# Antibody contacts on the UPF0235 protein E3J40_04600

The binder covered a surface of UPF0235 protein E3J40_04600, from a Dehalococcoidia bacterium, formed by the N-terminal segment, a helix end with its adjoining loop, and a loop leading into a later helix. The binder was an antibody Fv, with residues numbered sequentially along each chain. All structures and binding effects described here were computed, and none was measured.

Target sequence: MEKEQVIVWVRVQPNASRNEVLGFKNGVLRVRIAAPPIKGKANQELIQYFSHILGIKKSTLTIAKGTTSKRKALGISGLTPDQVREQLAKLAMPKKGRPPV

Starting design: VH: EVQLQESGPSLVKPSQTLSLTCSVTGDSIAGEYWSWIRKFPGNKLEYMGYIGAKGNTKYHPSLKSRISITRDTSKNQHYLQLSSVTTEDTATYYCANNALDYWGEGTLVTVSA VL: DIVLTQSPATLSVTPGDSVSLSCRASQSISSYLHWYQQKSHESPRLLIKYASTRVSGIPSRFSGSGSGTDFTLSINSVETEDFGMYFCQQAYSSIRTFGGGTKLEIK

Co-folded model of the target and the binder:
Amino acid sequence: MEKEQVIVWVRVQPNASRNEVLGFKNGVLRVRIAAPPIKGKANQELIQYFSHILGIKKSTLTIAKGTTSKRKALGISGLTPDQVREQLAKLAMPKKGRPPV
Amino acid sequence: EVQLQESGPSLVKPSQTLSLTCSVTGDSIAGEYWSWIRKFPGNKLEYMGYIGAKGNTKYHPSLKSRISITRDTSKNQHYLQLSSVTTEDTATYYCANNALDYWGEGTLVTVSA
Amino acid sequence: DIVLTQSPATLSVTPGDSVSLSCRASQSISSYLHWYQQKSHESPRLLIKYASTRVSGIPSRFSGSGSGTDFTLSINSVETEDFGMYFCQQAYSSIRTFGGGTKLEIK
């Protein structure tokens, strides 16, 4: 389980108007999630969102740590560390008009 | 259970393009990464490259100018094209998933004049 | 490229012997190392994933160990069906690489 996954640390901002990757800060990927932080809804939306933007099945994504925390370890199975790094680099590219940290 | 099967010509002339099809049954190829691997005479295995879930590709650096991996999700197939072949491209060609735990049966392609 | 060096190139053994196959990586690959068996006219068969996790359906006489750069596949009491080629494969890089293989053959 643990060694069969690539771990990505994320910091989730729930109750957003839309799902959005904001970029990395100190090795943690900041993400807005359009779901309330209750009864696992934000976690389910995080999984669904990353499934969509990475183009992989939800079953390959887990919350390995931080189920009840805004700072979470997202586990990705079925991809190599380099494949994950490459996809995350595309997601973290600066966007015009995005607020600075 | 996922099953993969390679198909295409077994003989290709030098300078031509080798074209192979991987047919997948038992699951959709959409949302998955798919690989091509070849085995040379003498038991050397080479990972050729992949096509990712969003159609993104990555290729072995030695092949990047000659290789193309594509897919057709409506046919549940992905394809290998290798241009400008030489006799050094003679090998058994396999398709596989990204984790390389499901492989096709392999197809021998001989490049000969 | 991450180079995997397998040794020995050939192992000649009698059924019932126990053997170890070596795979060394040119750089650390953590535990992202897989072991395959390939018999004549067959596709590669995954035996061990992530250095030490035996795949479902693989006999318990197969085991894997190692991390970083130095990895071992062990076969306890070789059976006649075990003869064939064995390859290690790194899954750290998006462009995977394989070792040159070890041939396990009957003495």

Each step was compared with the working design, the highest-ranking sequence up to that point. Binder residues are marked heavy-chain or light-chain; residues without a chain label belong to the target.

## Contacts around Gln83, Glu86 and Lys57

The first step, light-chain Ser94Lys, ranked far lower than the starting design. This CDR-L3 serine had rested against Gln83 and hydrogen-bonded to Glu86. Lysine could in principle pair with the glutamate, but the variant had no reliable binding mode, suggesting that a long side chain did not fit.

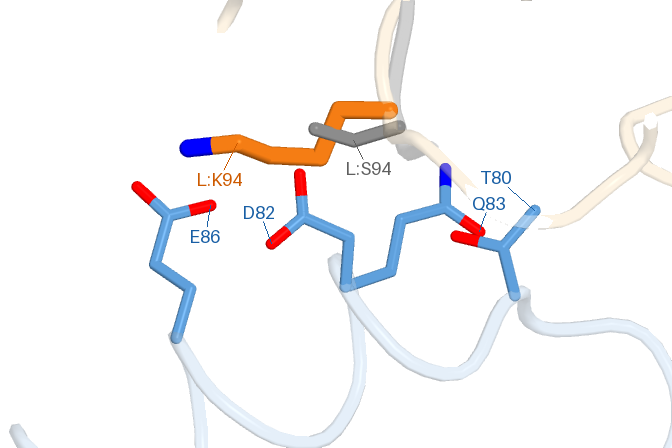
Light-chain Ser94Lys beside Thr80, Asp82, Gln83 and Glu86, with the old side chain gray, the new one orange and target residues blue. Each close-up shows one of several predicted models, with close polar atoms joined by dashes; the discussion ignores those that don't recur across predictions.

Combining heavy-chain Tyr33Glu and Tyr50Arg with light-chain Ser52Gly also ranked far lower. Heavy-chain Tyr33 had lain against Leu79 and Gln83, and heavy-chain Tyr50 had contacted Gln83 and hydrogen-bonded to Glu86, while the serine only grazed Lys3. The complex could not be modelled with confidence, perhaps because charges had replaced aromatic packing surfaces.

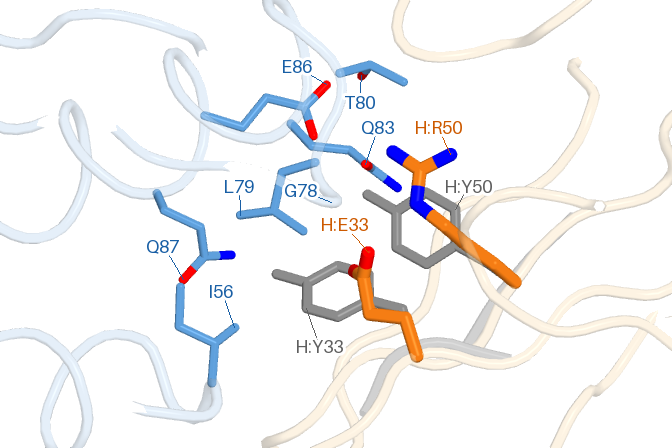
Heavy-chain Tyr33Glu and Tyr50Arg, overlaid on the earlier pose near Leu79, Gln83 and Glu86.

Heavy-chain Asp27His, in CDR-H1, ranked lower. A salt bridge to Lys57 became a hydrogen bond, so the largely neutral histidine was probably a poorer partner for the lysine than a carboxylate.

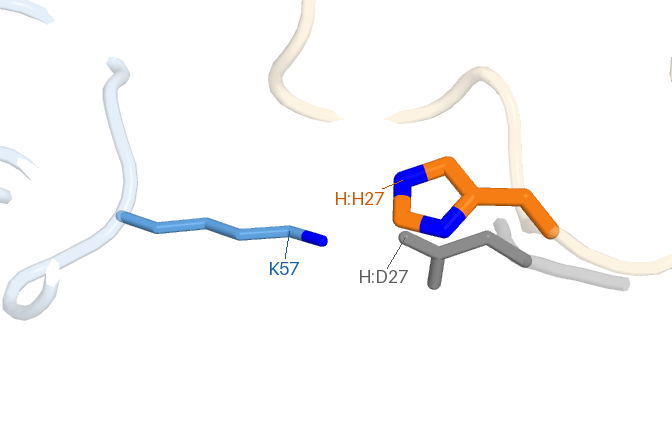
Heavy-chain Asp27His beside Lys57.

With heavy-chain Gly31Leu and Lys58Glu plus light-chain Arg96Gly, the design ranked far lower. The original glycine had skirted Gly55 through Lys57, the lysine had formed a salt bridge with Glu86, and the arginine had leaned on Thr80. No dependable pose emerged. Crowding, repulsion from Glu86 and lost packing were all plausible causes.

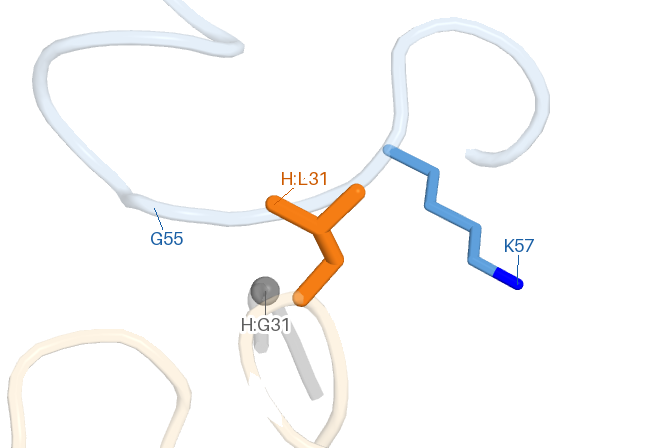
Heavy-chain Gly31Leu, superimposed on the earlier pose beside Gly55 and Lys57.

## The surface around Leu79 and the adjoining helix

Heavy-chain Tyr33Trp ranked higher and replaced the start as the working design. This CDR-H1 tryptophan kept the tyrosine's packing against Leu79 and Gln83, reached Gln87, and added hydrogen bonding to the backbone of Leu54 and Gly55. Its larger ring and NH donor appeared to link neighboring parts of the target surface.

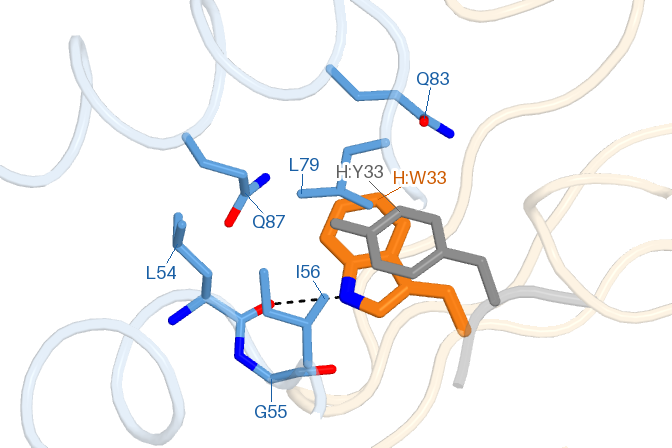
Heavy-chain Tyr33Trp among Leu54, Gly55, Leu79, Gln83 and Gln87.

Pairing heavy-chain Asn98Gln with light-chain Tyr50His lowered the ranking. The CDR-H3 asparagine had hydrogen-bonded to Gln83 and the Gly78 backbone, whereas the longer glutamine kept only the Gln83 bond. Histidine, like tyrosine, lay against Glu4. The missing backbone bond was a likely cause, although the changes were not separated.

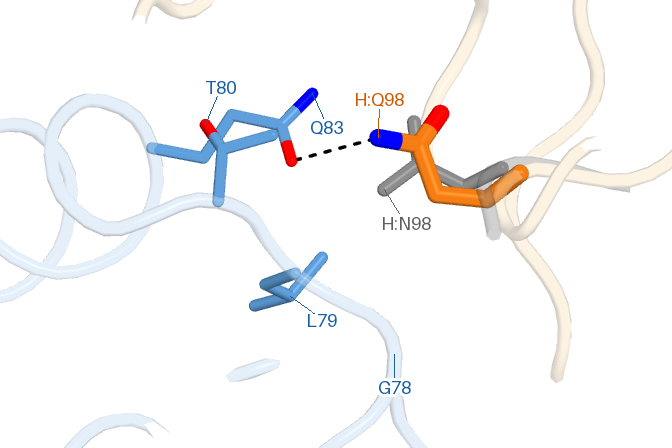
Heavy-chain Asn98Gln near Gly78, Leu79, Thr80 and Gln83.

A step combining heavy-chain Tyr50Trp and Asn56Asp with light-chain Arg96Gln ranked higher, and all were kept. In CDR-H2, the asparagine had scarcely reached Gln87; aspartate hydrogen-bonded to it and formed a salt bridge with Lys90. Tryptophan exchanged the tyrosine's Gln83 packing for glancing contacts, and glutamine preserved the packing against Thr80.

Elsewhere, heavy-chain Lys54 moved its hydrogen bond from the His52 backbone to that of Ile53, and the light-chain Ser94 backbone gained a bond to Gln83. The new polar contacts may have helped, but no single change could be credited.

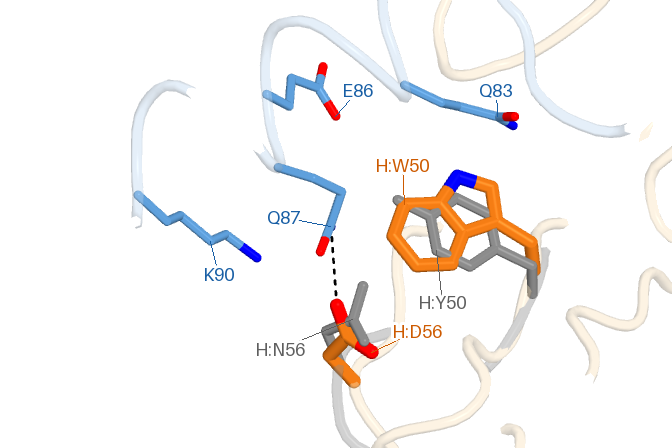
Heavy-chain Tyr50Trp and Asn56Asp with Gln83, Glu86, Gln87 and Lys90.

## The N-terminal segment and the Thr80 region

Heavy-chain Gly31Ser together with light-chain Tyr50Pro ranked higher, and both entered the working design. Serine remained at the fringe of Gly55 through Lys57, and the CDR-L2 proline still lay against Glu4. Light-chain Tyr32 and His34, however, now packed against Glu4 too, with the histidine also hydrogen-bonding to it, while heavy-chain Asp56 lost its Lys90 salt bridge. Removing the bulky tyrosine may have let Glu4 settle against CDR-L1, though neither change was tested alone.

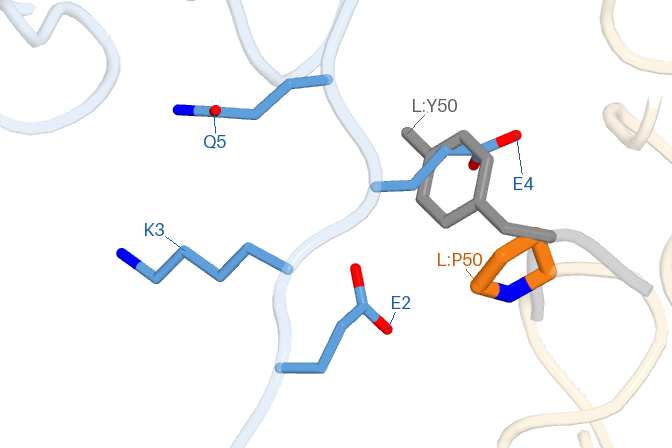
Light-chain Tyr50Pro beside Glu2, Lys3, Glu4 and Gln5.

Light-chain Ser93Tyr left the ranking essentially unchanged and was not adopted. Both residues hydrogen-bonded to Thr80 through their backbone, which may explain the tolerance. Light-chain Tyr32 lost its packing with Val6, and light-chain Tyr92 its packing with Asp82, at no evident net cost.

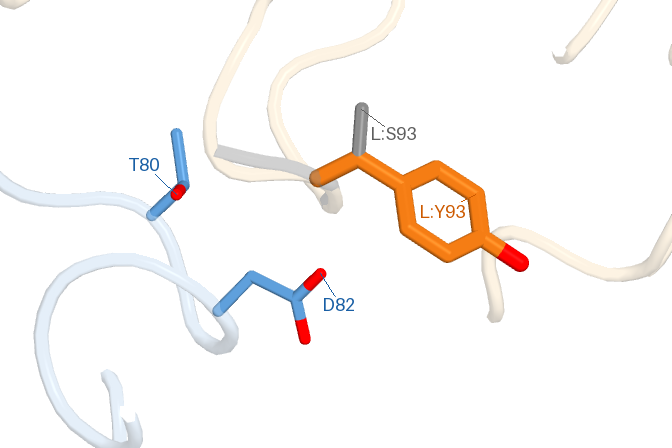
Light-chain Ser93Tyr next to Thr80 and Asp82.

Introducing heavy-chain Asn98Asp with light-chain Tyr32Asp and Tyr92Asp sent the ranking far lower. The asparagine had bonded to Gly78 and Gln83. Light-chain Tyr32 had covered Glu4, Gln5, Val6 and Pro81, and light-chain Tyr92 had packed against Pro81 and Asp82. The variant could not be placed reliably, plausibly because it removed aromatic surface and brought negative charge toward Glu4 and Asp82.

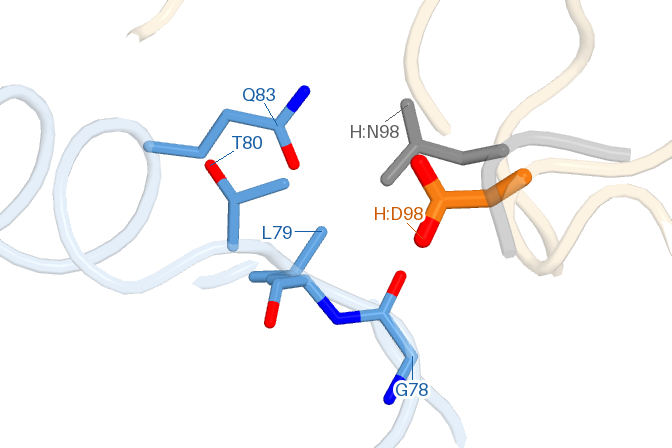
Heavy-chain Asn98Asp, overlaid on the earlier pose near Gly78, Leu79, Thr80 and Gln83.

## Around the Gly55 loop

Heavy-chain Trp33Ser ranked far lower. Serine only brushed Leu54, Gly55 and Leu79, giving up the tryptophan's bonds to the target backbone and its packing across Leu79, Gln83 and Gln87. Heavy-chain Glu32 also lost packing against Lys57. New contacts from heavy-chain Ser31 to Lys57, and from heavy-chain Trp50 to Leu79 and Gln83, evidently did not compensate.

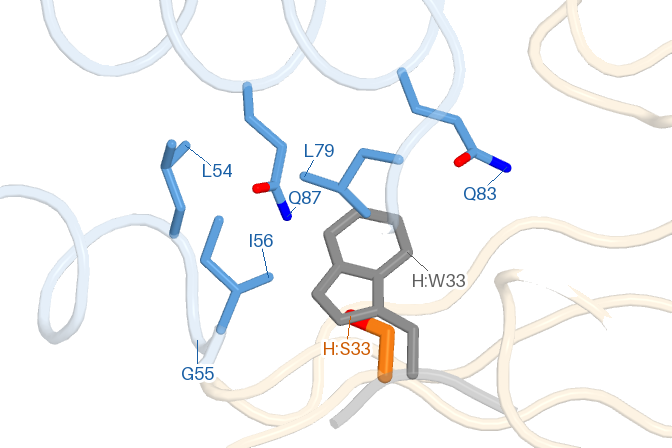
Heavy-chain Trp33Ser among Leu54, Gly55, Leu79, Gln83 and Gln87.

The variant carrying heavy-chain Trp33Leu and light-chain Ser93Lys ranked lower. Of the tryptophan's partners, leucine retained only Leu79. Lysine kept the backbone bond to Thr80, although light-chain Tyr92 lost its Asp82 packing. Hydrophobicity alone seemed not to replace the indole, but the lysine may also have contributed.

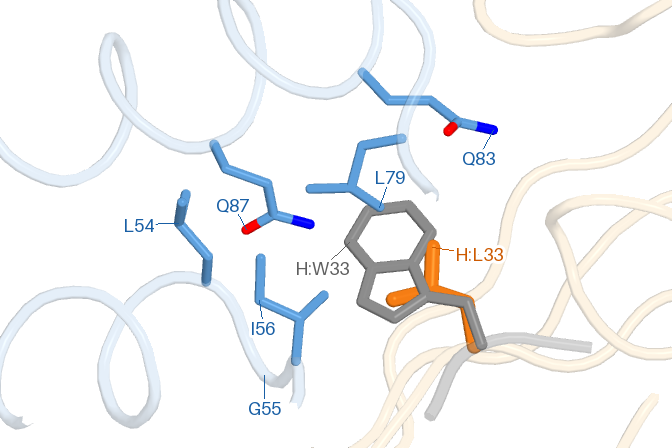
Heavy-chain Trp33Leu with Leu54, Gly55, Leu79, Gln83 and Gln87.

Heavy-chain Ser31Tyr plus light-chain Ser94His ranked far lower. The heavy-chain serine had lightly touched the Gly55 loop, and the light-chain serine had hydrogen-bonded to Gln83 and Glu86. With rings at both sites, no trustworthy pose was obtained. Either could have caused crowding, consistent with the earlier large replacements at these positions.

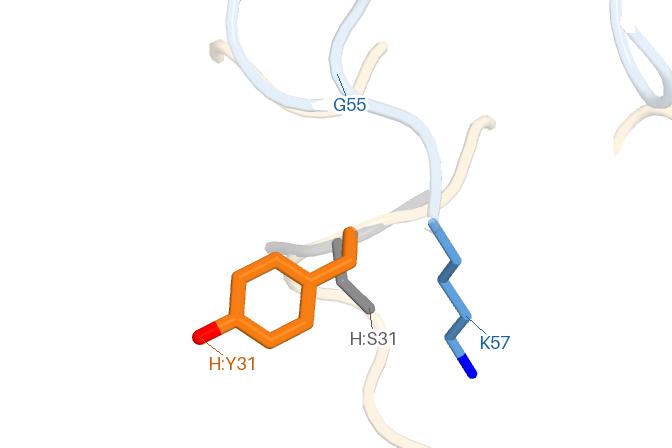
Heavy-chain Ser31Tyr, superimposed on the earlier pose near Gly55 and Lys57.

When heavy-chain Glu32Leu and Asn98Tyr were made together, the design ranked far lower. Leucine gave up the glutamate's packing and salt bridge with Lys57. Tyrosine lost the Gly78 bond but packed against Leu79, Thr80 and Gln83, hydrogen-bonding to Thr80 and Gln83. The binder shifted, losing heavy-chain contacts from Ala53, Lys54 and Asp56 to the target's Gly55, Ile53 and Gln87, respectively. These losses apparently outweighed the tyrosine's local gains.

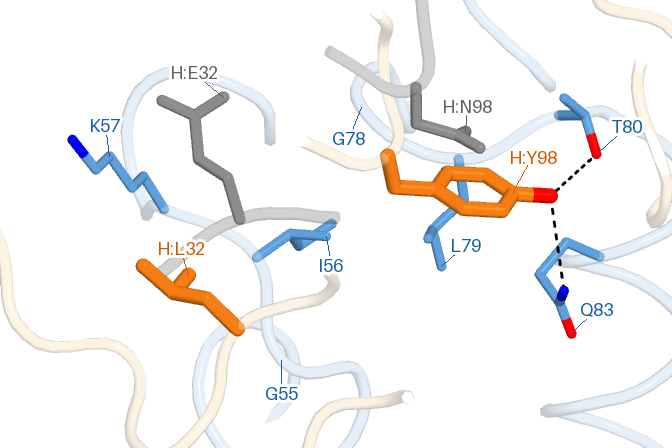
Heavy-chain Asn98Tyr and Glu32Leu near Lys57, Gly78, Leu79, Thr80 and Gln83.

Heavy-chain Ala53Gly ranked about level with the working design, which kept its alanine. Removing the methyl group reduced contact with Gly55, but backbone hydrogen bonds appeared from heavy-chain Ser31 to Lys57 and from heavy-chain Glu32 to Gly55. Light-chain Tyr32 lost its Val6 packing. Gains and losses may have cancelled.

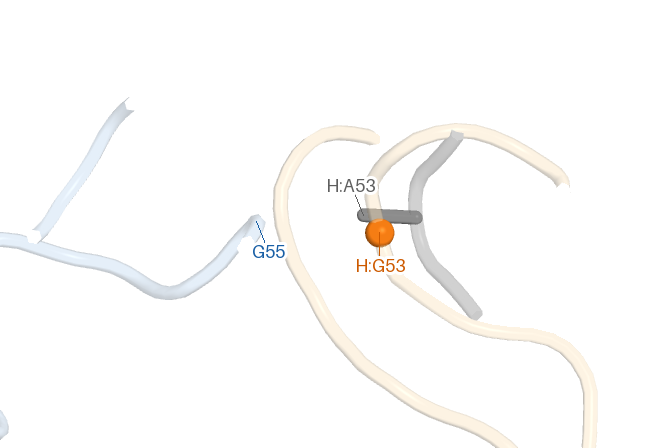
Heavy-chain Ala53Gly beside Gly55.

## CDR-L1 against Glu4 and Pro81

Light-chain His34Arg ranked about the same and was not carried forward. A salt bridge to Glu4 replaced the histidine's hydrogen bond and packing, suggesting that either way of engaging the glutamate served. Light-chain Pro50 gained contact with Lys3, while light-chain Tyr32 lost packing against Val6.

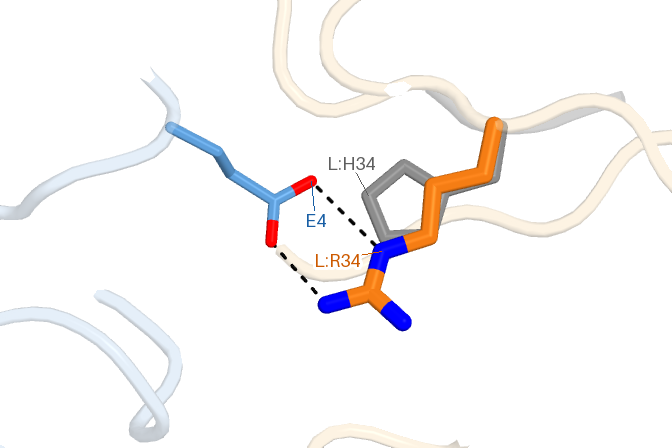
Light-chain His34Arg beside Glu4.

Light-chain Tyr32Asp and Ser93Ala together ranked far lower. Aspartate kept contact with Pro81 but lost the tyrosine's packing along Glu4 through Val6 and its bond to the Gln5 backbone. Alanine preserved the backbone bond to Thr80, and heavy-chain Lys58 gained packing against Glu86. Loss of the tyrosine was the likelier cause, although it was not isolated.

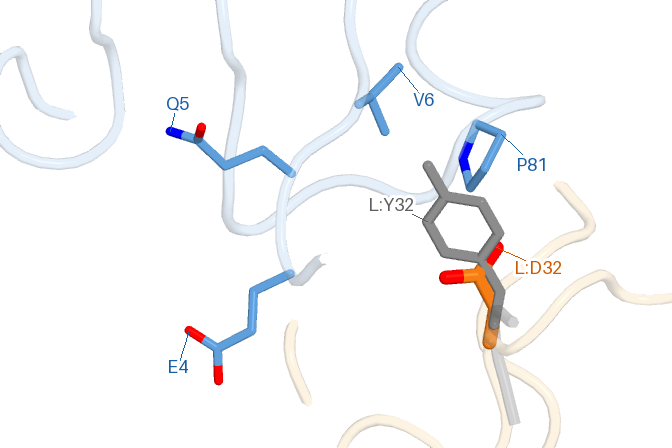
Light-chain Tyr32Asp with Glu4, Gln5, Val6 and Pro81.

## The whole interface

The best design carried heavy-chain Gly31Ser, Tyr33Trp, Tyr50Trp and Asn56Asp, with light-chain Tyr50Pro and Arg96Gln. It ranked far higher than the start, and its interface was predicted with confidence.

Final design: VH: EVQLQESGPSLVKPSQTLSLTCSVTGDSIASEWWSWIRKFPGNKLEYMGWIGAKGDTKYHPSLKSRISITRDTSKNQHYLQLSSVTTEDTATYYCANNALDYWGEGTLVTVSA VL: DIVLTQSPATLSVTPGDSVSLSCRASQSISSYLHWYQQKSHESPRLLIKPASTRVSGIPSRFSGSGSGTDFTLSINSVETEDFGMYFCQQAYSSIQTFGGGTKLEIK

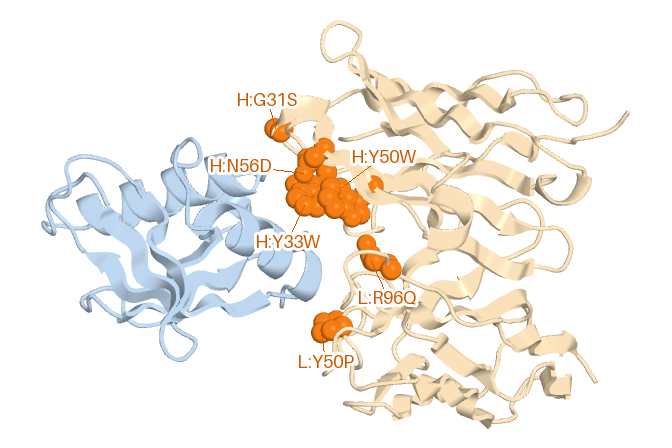
The final complex, with the target pale blue, the binder pale orange and side chains that differ from the start as orange spheres.

The predictions most clearly favored tryptophan at heavy-chain position 33, where it combined packing over Leu79, Gln83 and Gln87 with hydrogen bonding to the target backbone. They also favored aspartate at heavy-chain position 27, facing Lys57, and a small hydrogen-bonding serine at light-chain position 94, facing Glu86.

Combined changes gave less direct support to an acid at heavy-chain position 32, a base at heavy-chain position 58, a short amide at heavy-chain position 98, and aromatic rings at light-chain positions 32 and 92. Heavy-chain Asp56 and light-chain Pro50 were favored along with their accompanying changes. Light-chain positions 34 and 93 and heavy-chain position 53 tolerated the single replacements tried.

The predictions argued against shrinking heavy-chain Trp33, adding bulk at heavy-chain positions 31 and 98 or light-chain position 94, removing the acids that faced Lys57, and placing new acids near Glu4, Asp82 or Glu86.